The target is a bacterial response regulator containing a CheY-like receiver domain and a GGDEF domain.

Target sequence: MARILIVEDNPDNLALMRYLLQSFGHDTLAAQDGEEGVAQAEAETGLDLILCDVHLPNMDGYAVAQWLKAHPRLRQIPLVAVTALAMVGDRERVLAAGFDGYLAKPIAPRTFVGQVEAFLPAAPAGQDAGLASAAAKPPATASDPRPEMPTESARILVVDDCATNRSLAEATLKPFGYRVTLAARVAEALEILARQPFDLILSDLQMPDDDGFHFLATLKADTRLRRLPFVLISSSVWGTQDRKRALALGAAAFLLRPIDPRRLLAEISSCLTETPE

Starting minibinder: SKEEGKELVKEALEIIDEMLEEIDELSEEEILERFQTAFDLLAEAAKLLNPPDALVIPQAAYYISVYEQEGGDPKETAEEVKFLLEAFERHNQ

The predicted pose of the binder on its target:
Amino acid sequence: MARILIVEDNPDNLALMRYLLQSFGHDTLAAQDGEEGVAQAEAETGLDLILCDVHLPNMDGYAVAQWLKAHPRLRQIPLVAVTALAMVGDRERVLAAGFDGYLAKPIAPRTFVGQVEAFLPAAPAGQDAGLASAAAKPPATASDPRPEMPTESARILVVDDCATNRSLAEATLKPFGYRVTLAARVAEALEILARQPFDLILSDLQMPDDDGFHFLATLKADTRLRRLPFVLISSSVWGTQDRKRALALGAAAFLLRPIDPRRLLAEISSCLTETPE
Amino acid sequence: SKEEGKELVKEALEIIDEMLEEIDELSEEEILERFQTAFDLLAEAAKLLNPPDALVIPQAAYYISVYEQEGGDPKETAEEVKFLLEAFERHNQ
Repeated sequence: MARILIVEDNPDNLALMRYLLQSFGHDTLAAQDGEEGVAQAEAETGLDLILCDVHLPNMDGYAVAQWLKAHPRLRQIPLVAVTALAMVGDRERVLAAGFDGYLAKPIAPRTFVGQVEAFLPAAPAGQDAGLASAAAKPPATASDPRPEMPTESARILVVDDCATNRSLAEATLKPFGYRVTLAARVAEALEILARQPFDLILSDLQMPDDDGFHFLATLKADTRLRRLPFVLISSSVWGTQDRKRALALGAAAFLLRPIDPRRLLAEISSCLTETPE
Repeated sequence: SKEEGKELVKEALEIIDEMLEEIDELSEEEILERFQTAFDLLAEAAKLLNPPDALVIPQAAYYISVYEQEGGDPKETAEEVKFLLEAFERHNQ
């Protein structure tokens, strides 16, 4: 059992890393930027490892590494980079910055925990009595940051005639604060859109009564709704042709089934951060 | 209920475990039937579970869907799914 700080600004990656490590008996702490990461590291006693994304806003992972390795207590804690290594020399640059190792993105769930554990010191049998370090913290206290729902949570309408697909889309989106409304048909979706606002539509292309192209065209003809990001999902083996058509009709994105949940989250986040003007 | 959702995941994991033990004796059709049954259980569980507690369930369903659509090594798919469902059970003990 180890006490691990994770510094990662992408909430999807952060949630998955915490889930996997906690499931295997590790205690995790989280920071969503470098400044929070440094503050958490300094405030904590008994950290066994720090995972830090190299690409963080403002105070990036290299700056975090420099700060930690200059600190007389914290420099002794293993510091592991989490990074998308793209070019020759990236590994050497990470290690030269003071990281003790690195893990590649995207993280692979089956291997991730073992990769992290490989950076933990092997305990001699007598010292693994496990008694001390794990137990000390009073769970107390002001560590109750049940995250309040953001008042500006993005509202997503999911339109799909398949109940299974609706359930899995909802289960993918809700952990990350999205407010999800489901519709089984285009007519139902249009009624819902008439009654309440949304920030994005996620729609299947192939539906029995209407196709998603017709739905997209209908929304683009409505001056109130035409700026609403519209993401199309298709099962069609002709996806390249459908992608070109979807984008020409004004879809914000086009995804092919089966959809990786991590890719779905990334596409939705991207579509929501675009300025419409 | 939340407890019903957990039971559905356990049932899906049992199907995956049994399939792994028998995988060299199963036909392709039998393998697909078992994956489809596990997929349906996971999708139903997702309706019943608290979303943060079920974070890995859509990922497990995704791995099954990739095998169903594209084929591949059913043993590798089953081991990926098994890992995620075991992580779910550890997380929700």

All structures and binding effects here come from a computer model, and none has been measured.

## Mutant 1: H91→P

H91, in the binder's fourth helix, rests against target Y19. Following H91→P, the complex shows severely impaired predicted binding, so the starting design remains the parent, the best design so far on which the next mutant is built. The model cannot place this mutant reliably. Proline removes the imidazole ring and has no backbone NH for helical hydrogen bonding, so it probably costs both the contact and some local structure.

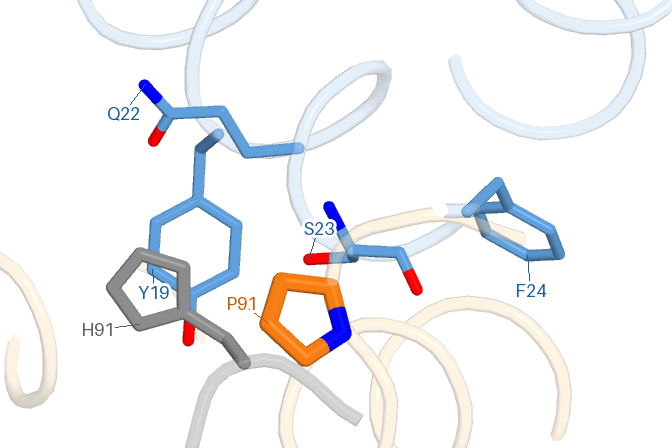
H91→P laid onto the parent's pose, with the old side chain in gray, the new one in orange, and target Y19, Q22, S23 and F24 in blue. Throughout, dashed lines are the polar contacts of just the one model drawn; some don't hold up in repeat predictions, and the text doesn't count them.

## Mutant 2: L55→E

Binder L55, in helix 3, sits among target A15, Y19, P175 and F176. With the change to glutamate, the modelled hold on the target is much looser, and no trustworthy bound arrangement emerges. These neighbours are largely nonpolar, so a carboxylate would likely give up its water with little compensation.

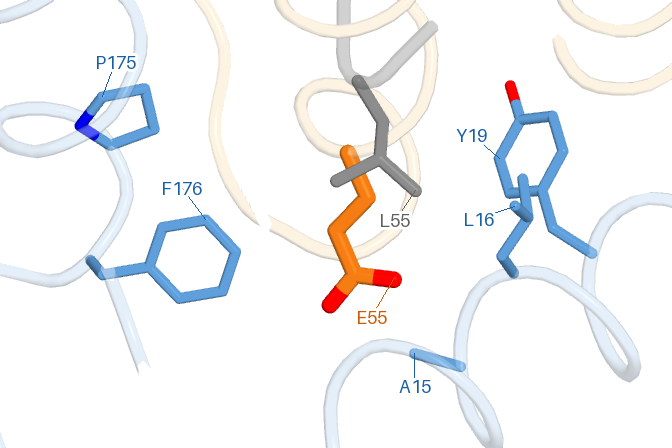
L55→E beside target A15, L16, Y19, P175 and F176.

## Mutant 3: A87→Y

A87, in binder helix 4, makes a backbone hydrogen bond to target S23. Under A87→Y, the interface is predicted to become far weaker. The mutant's placement is too uncertain to read contacts from. A plausible explanation is that the helix lies close to the target here, with room for a methyl group but not a phenol ring.

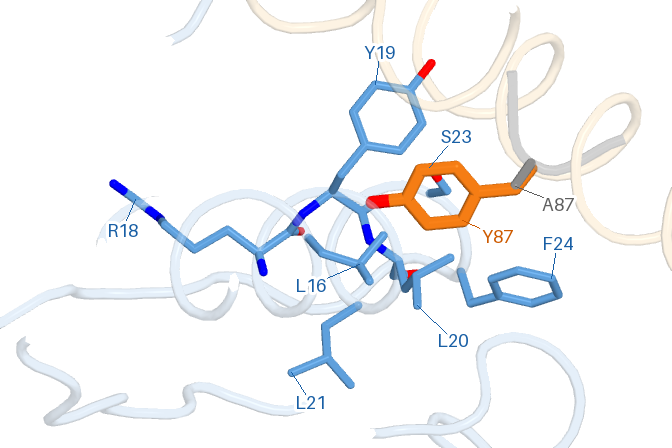
A87→Y overlaid on the parent's pose, with target residues including Y19, L20, S23 and F24.

## Mutant 4: R90→V

Binder R90, a turn further along helix 4, lies against target S23 and F24. The predicted affinity conferred by R90→V trails the parent's by a wide margin, and the model settles on no dependable complex. Valine probably cannot reach the surface that arginine's long chain covers, and its branched shape is also less suited to a helix.

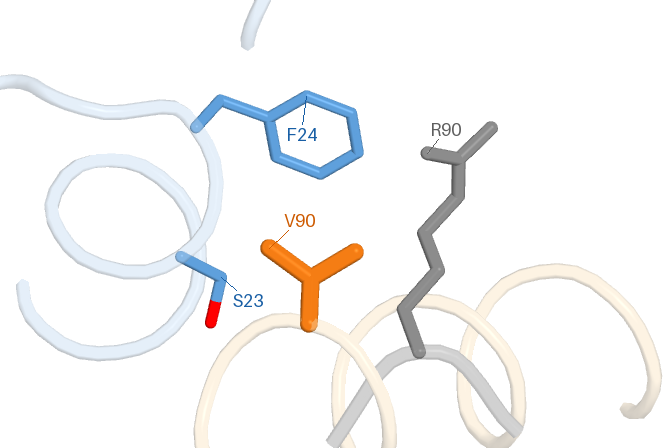
R90→V next to target S23 and F24.

## Mutant 5: Q59→N

Q59, in binder helix 3, only grazes target D260, P261 and R262. Following Q59→N, computed binding is badly impaired, with no reliable docking geometry. Asparagine keeps the amide but is one methylene shorter and a poorer helix former. Either difference could matter, though the parent's light contacts do not account for so large a loss.

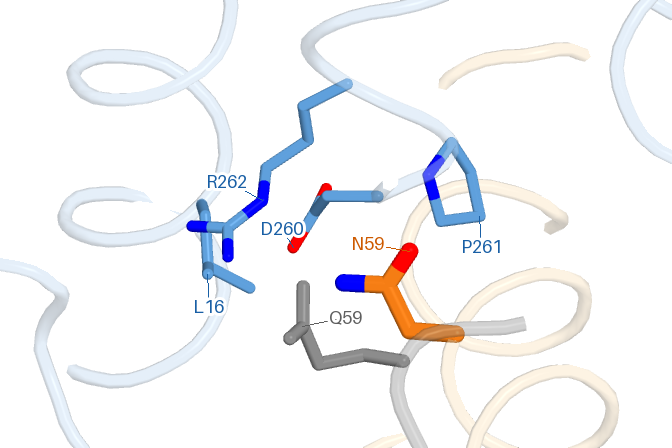
Q59→N near target L16, D260, P261 and R262.

## Mutant 6: E70→I

Binder E70, further along helix 3, makes only marginal contact with target P258. Change it to isoleucine, and the predicted hold is far looser. The model is unsure where this mutant sits, and the original contact offers little explanation. A branched hydrophobic residue may be a poor fit for a position at the edge of the interface.

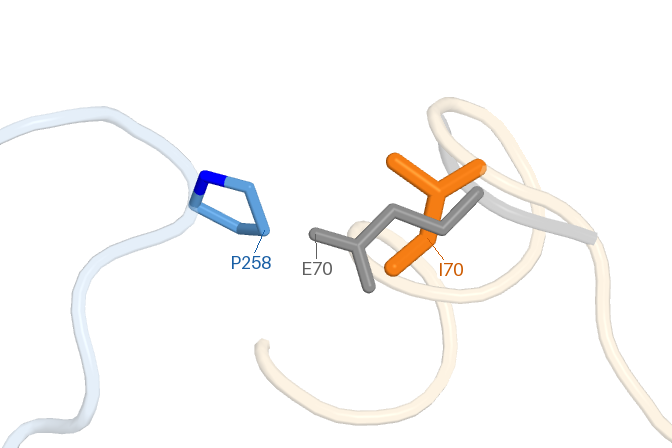
E70→I superimposed on the parent's pose beside target P258.

## Mutant 7: L55→Y

This mutation returns to the binder leucine that contacts target A15, Y19, P175 and F176. Under L55→Y, the interface is expected to become much weaker, again without a credible bound structure. Tyrosine may be too bulky and rigid for the space. Together with the glutamate result, this suggests that the site prefers a nonpolar side chain of moderate size.

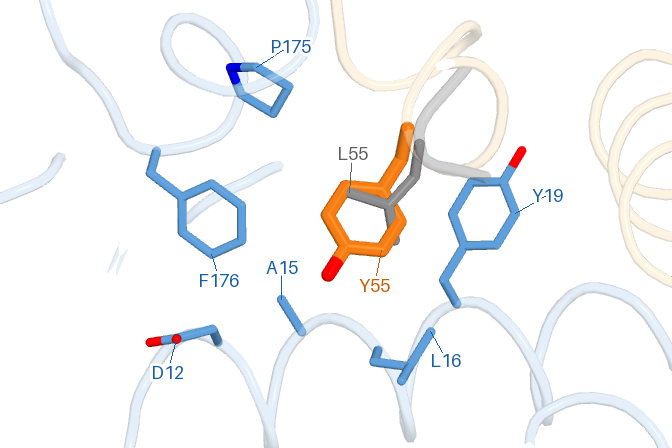
L55→Y among target D12, A15, L16, Y19, P175 and F176.

## Mutant 8: Y62→N

Y62, in binder helix 3, lies across target P258, I259, D260 and P261. The computed affinity with Y62→N falls below the parent's. N62 touches target L168 but gives up that whole stretch, and the loss of the ring's broad surface is the likely cost.

Contacts from binder helix 2 also shift. F39 gains target S167, A46 gains target A171, K47 moves from target S167 to E170, and A43 leaves target T164 and L168.

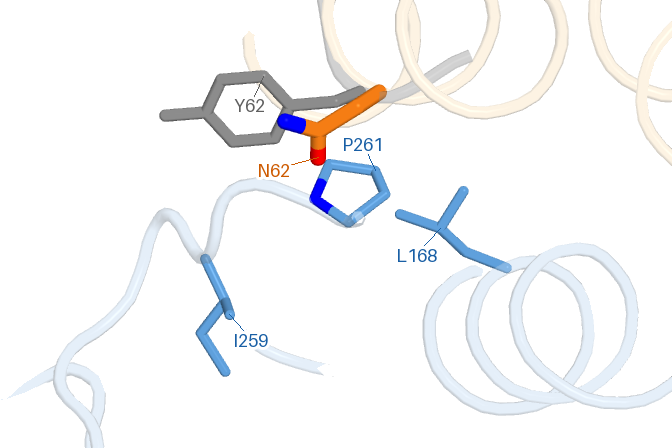
Y62→N with the old binder laid onto the new pose, showing target L168, I259 and P261.

## Mutant 9: Y62→F

Here the same binder tyrosine, lying along target P258 to P261, loses only its hydroxyl. Following Y62→F, the complex shows greatly improved predicted binding, and this mutant becomes the parent.

F62 keeps all of tyrosine's partners and adds target L168, so the ring may be helping to bridge the target's loop and helix. Binder helix 2 shifts its contacts just as it does with asparagine, so that shift alone cannot explain the gain. More likely, the benefit comes from adopting this arrangement while keeping a ring against the loop.

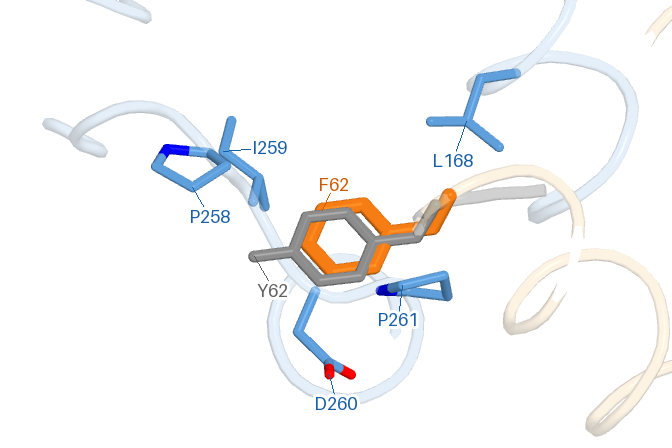
Y62→F with the old binder laid onto the new pose, showing target L168 and P258 to P261.

## Mutant 10: Q69→K

In the new parent, Q69 of helix 3 hydrogen-bonds to target N165. With lysine in its place, the modelled grip is much looser. K69 bonds to target S235 instead and comes close to target R257. Repulsion between these positive charges, along with the lost N165 bond, probably outweighs a salt bridge gained between binder E79 and target R110.

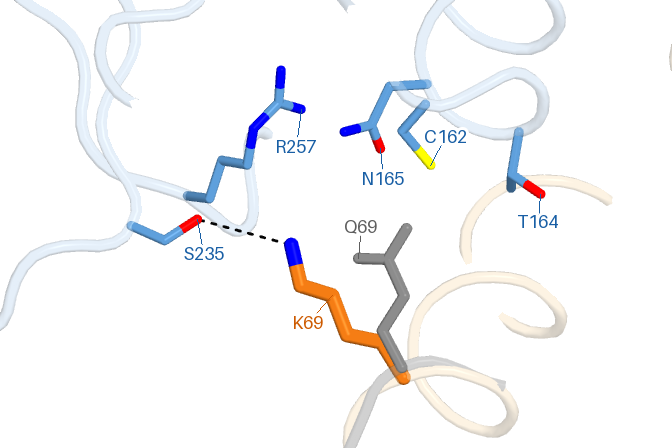
Q69→K with target C162, T164, N165, S235 and R257.

## Mutant 11: P58→V

P58 sits within binder helix 3, against target A171, T172 and P261. Under P58→V, the interface is predicted to become stronger, and the mutation is carried forward alongside F62.

V58 touches the same residues. Elsewhere, binder K47 takes over from A46 in contacting target A171, binder E70 settles against target P258, and binder E79 forms a salt bridge with target R110. Valine supplies a backbone NH while remaining small and nonpolar, so it may let the helix seat better without crowding the site.

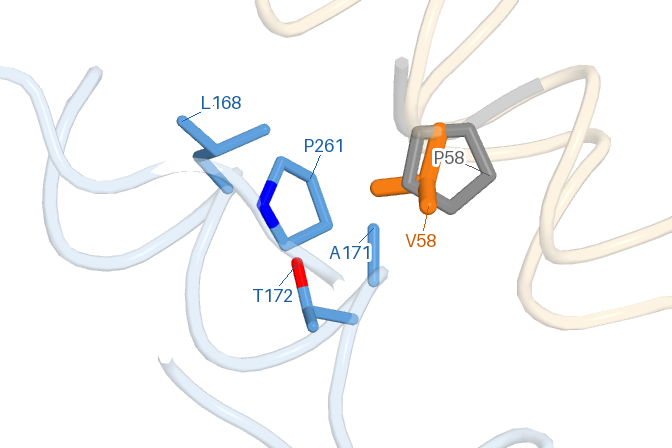
P58→V facing target L168, A171, T172 and P261.

## Mutant 12: E80→F

E80, in binder helix 4, rests on target R110, forms a salt bridge with it and hydrogen-bonds to its backbone. The predicted affinity conferred by E80→F trails that of the parent. F80 still lies against the arginine but can make neither polar interaction, which is the likely reason. Among other rearrangements, binder H91 loses its hydrogen bond to the backbone of target Y19, while binder R90 gains one to the backbone of target S23.

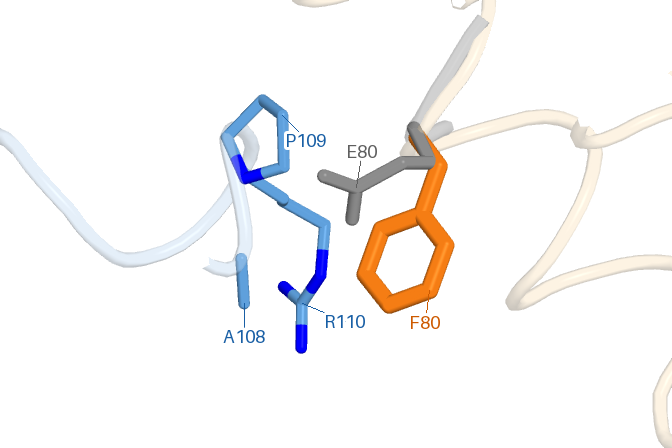
E80→F beside target A108, P109 and R110.

## Mutant 13: E76→D

Binder E76, also in helix 4, just brushes target R110 in this parent. Following E76→D, modelled binding is essentially unchanged, and the parent stays. D76 gains a salt bridge and a backbone hydrogen bond with R110, but binder E80 loses its own salt bridge to that residue. The acids seem to trade one partner between them for no net benefit.

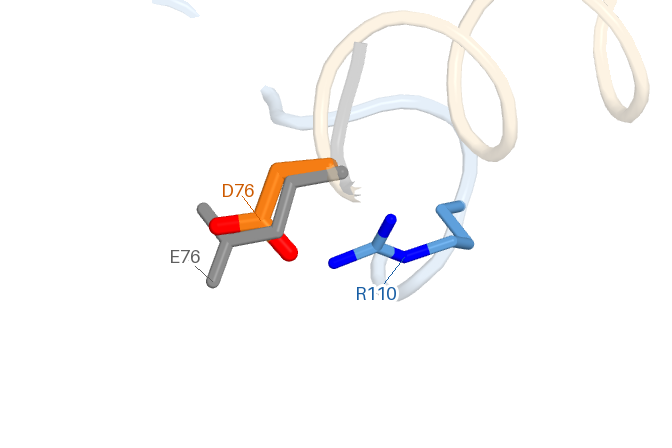
E76→D next to target R110.

## Mutant 14: F62→Y

Binder F62 covers target L168 and P258 to P261. The change restores the original tyrosine, now with V58 present, and the predicted hold is neither appreciably tighter nor looser. The parent keeps F62.

Tyrosine now makes the same contacts as phenylalanine, including target L168, which it misses in the starting design. The hydroxyl therefore does not appear harmful in itself. Its effect depends on the background, perhaps because V58 supports the favorable seating with either ring.

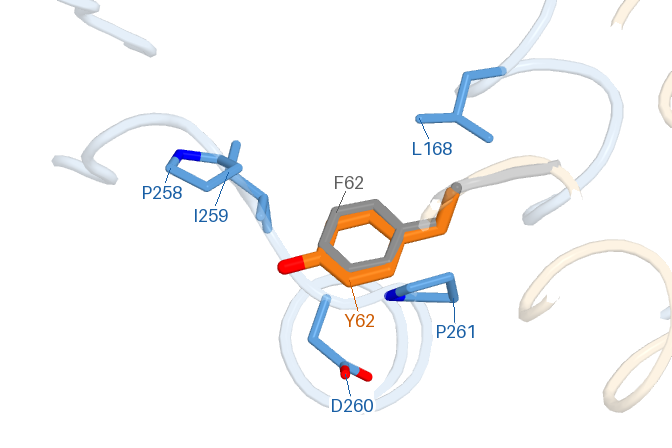
F62→Y against target L168, P258, I259, D260 and P261.

## Mutant 15: E70→N

Binder E70 now leans on target P258. Under E70→N, the interface is expected to stay about as strong, and the mutation is not kept. N70 hardly reaches the proline, suggesting that neither this contact nor the negative charge is essential. The contrast with isoleucine could reflect a preference for polar residues, although the two mutations are made in different parents.

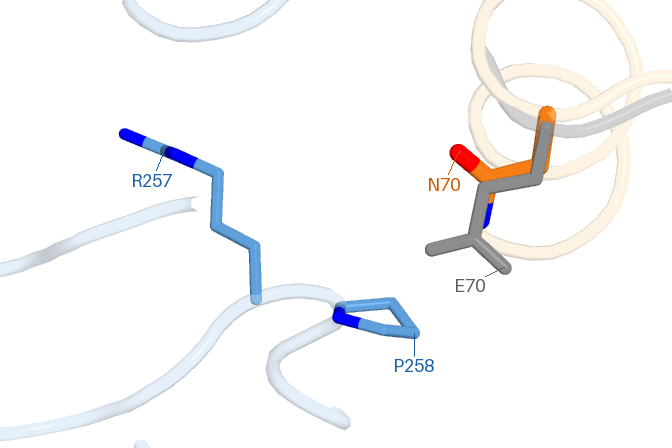
E70→N near target R257 and P258.

## Mutant 16: P51→L

P51, in the binder loop before helix 3, touches target P175 and F176. The computed affinity with P51→L roughly equals the parent's, so proline stays. L51 keeps both partners, while contacts lapse between binder L55 and target R262 and between binder H91 and target P138. Either nonpolar side chain seems able to cover this patch.

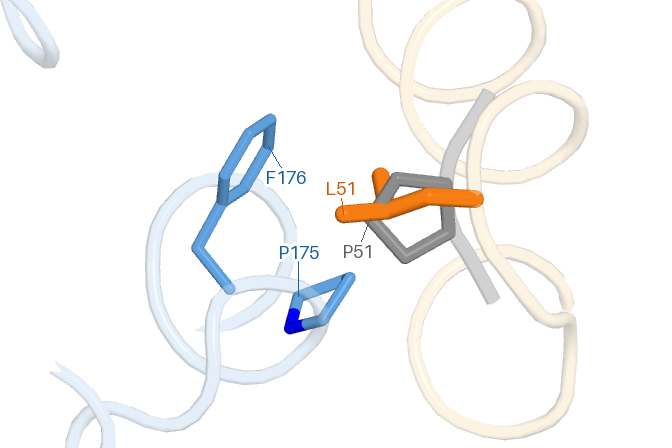
P51→L beside target P175 and F176.

## Mutant 17: F62→H

The binder's F62 ring spans target L168 and P258 to P261. Change it to histidine, and the modelled hold is about the same, leaving the parent in place. H62 retains those contacts and adds a hydrogen bond to the backbone of target I259. That bond may only repay the cost of partly burying a more polar ring, with the flat shape doing most of the work.

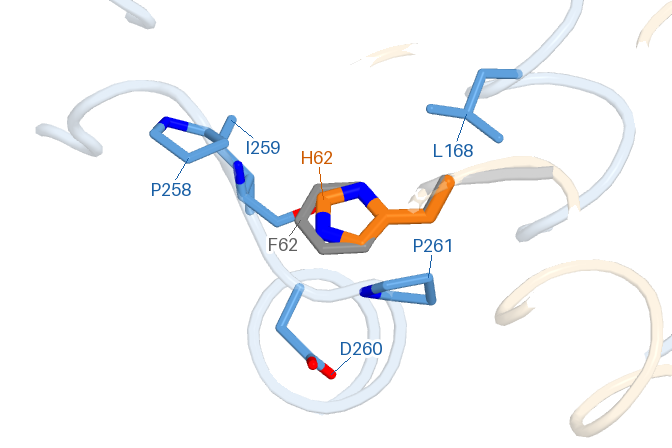
F62→H with target L168, P258, I259, D260 and P261.

## The resulting design

The best design overall is mutant 11, which carries Y62→F and P58→V and is predicted to bind far better than the start, with a confidently modelled interface.

Final sequence: SKEEGKELVKEALEIIDEMLEEIDELSEEEILERFQTAFDLLAEAAKLLNPPDALVIVQAAFYISVYEQEGGDPKETAEEVKFLLEAFERHNQ

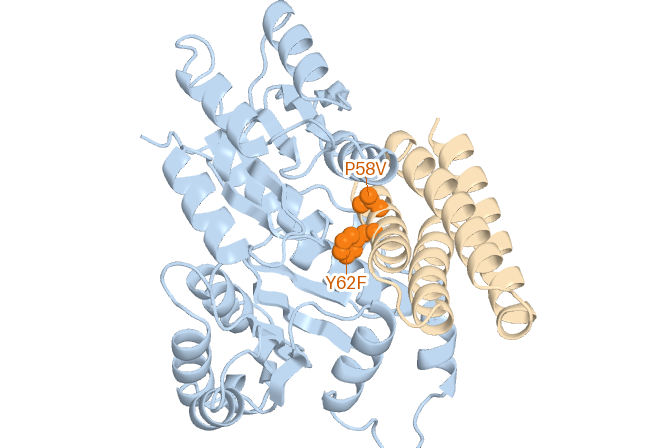
The whole final complex, with the target in pale blue, the binder in pale orange, and the side chains from P58→V and Y62→F as orange spheres.

The predictions favor a binder whose helix 3 presents well-fitted nonpolar side chains: leucine at 55 against target F176, valine at 58 against target A171, T172 and P261, and a flat ring at 62 spanning target L168 and P258 to P261. With V58 present, phenylalanine, tyrosine and the more polar histidine serve about equally as that ring. Glutamines complete this face, with binder Q59 hydrogen-bonding to target D260 and R262, and binder Q69 to target N165.

On helix 4, the predictions favor an acid at 80 for target R110, supported by binder E79. They also favor keeping the binder's small A87, long R90 and ring-bearing H91 against the patch formed by target Y19, S23 and F24. Binder positions 51, 70 and 76 have some latitude, accepting leucine, asparagine and aspartate respectively.

In the binder, the predictions argue against a negative charge or a bulky ring at 55, shortening to asparagine at 59 or 62, a positive charge at 69 near target R257, isoleucine at 70, phenylalanine at 80, a large side chain at 87, valine at 90 and proline at 91.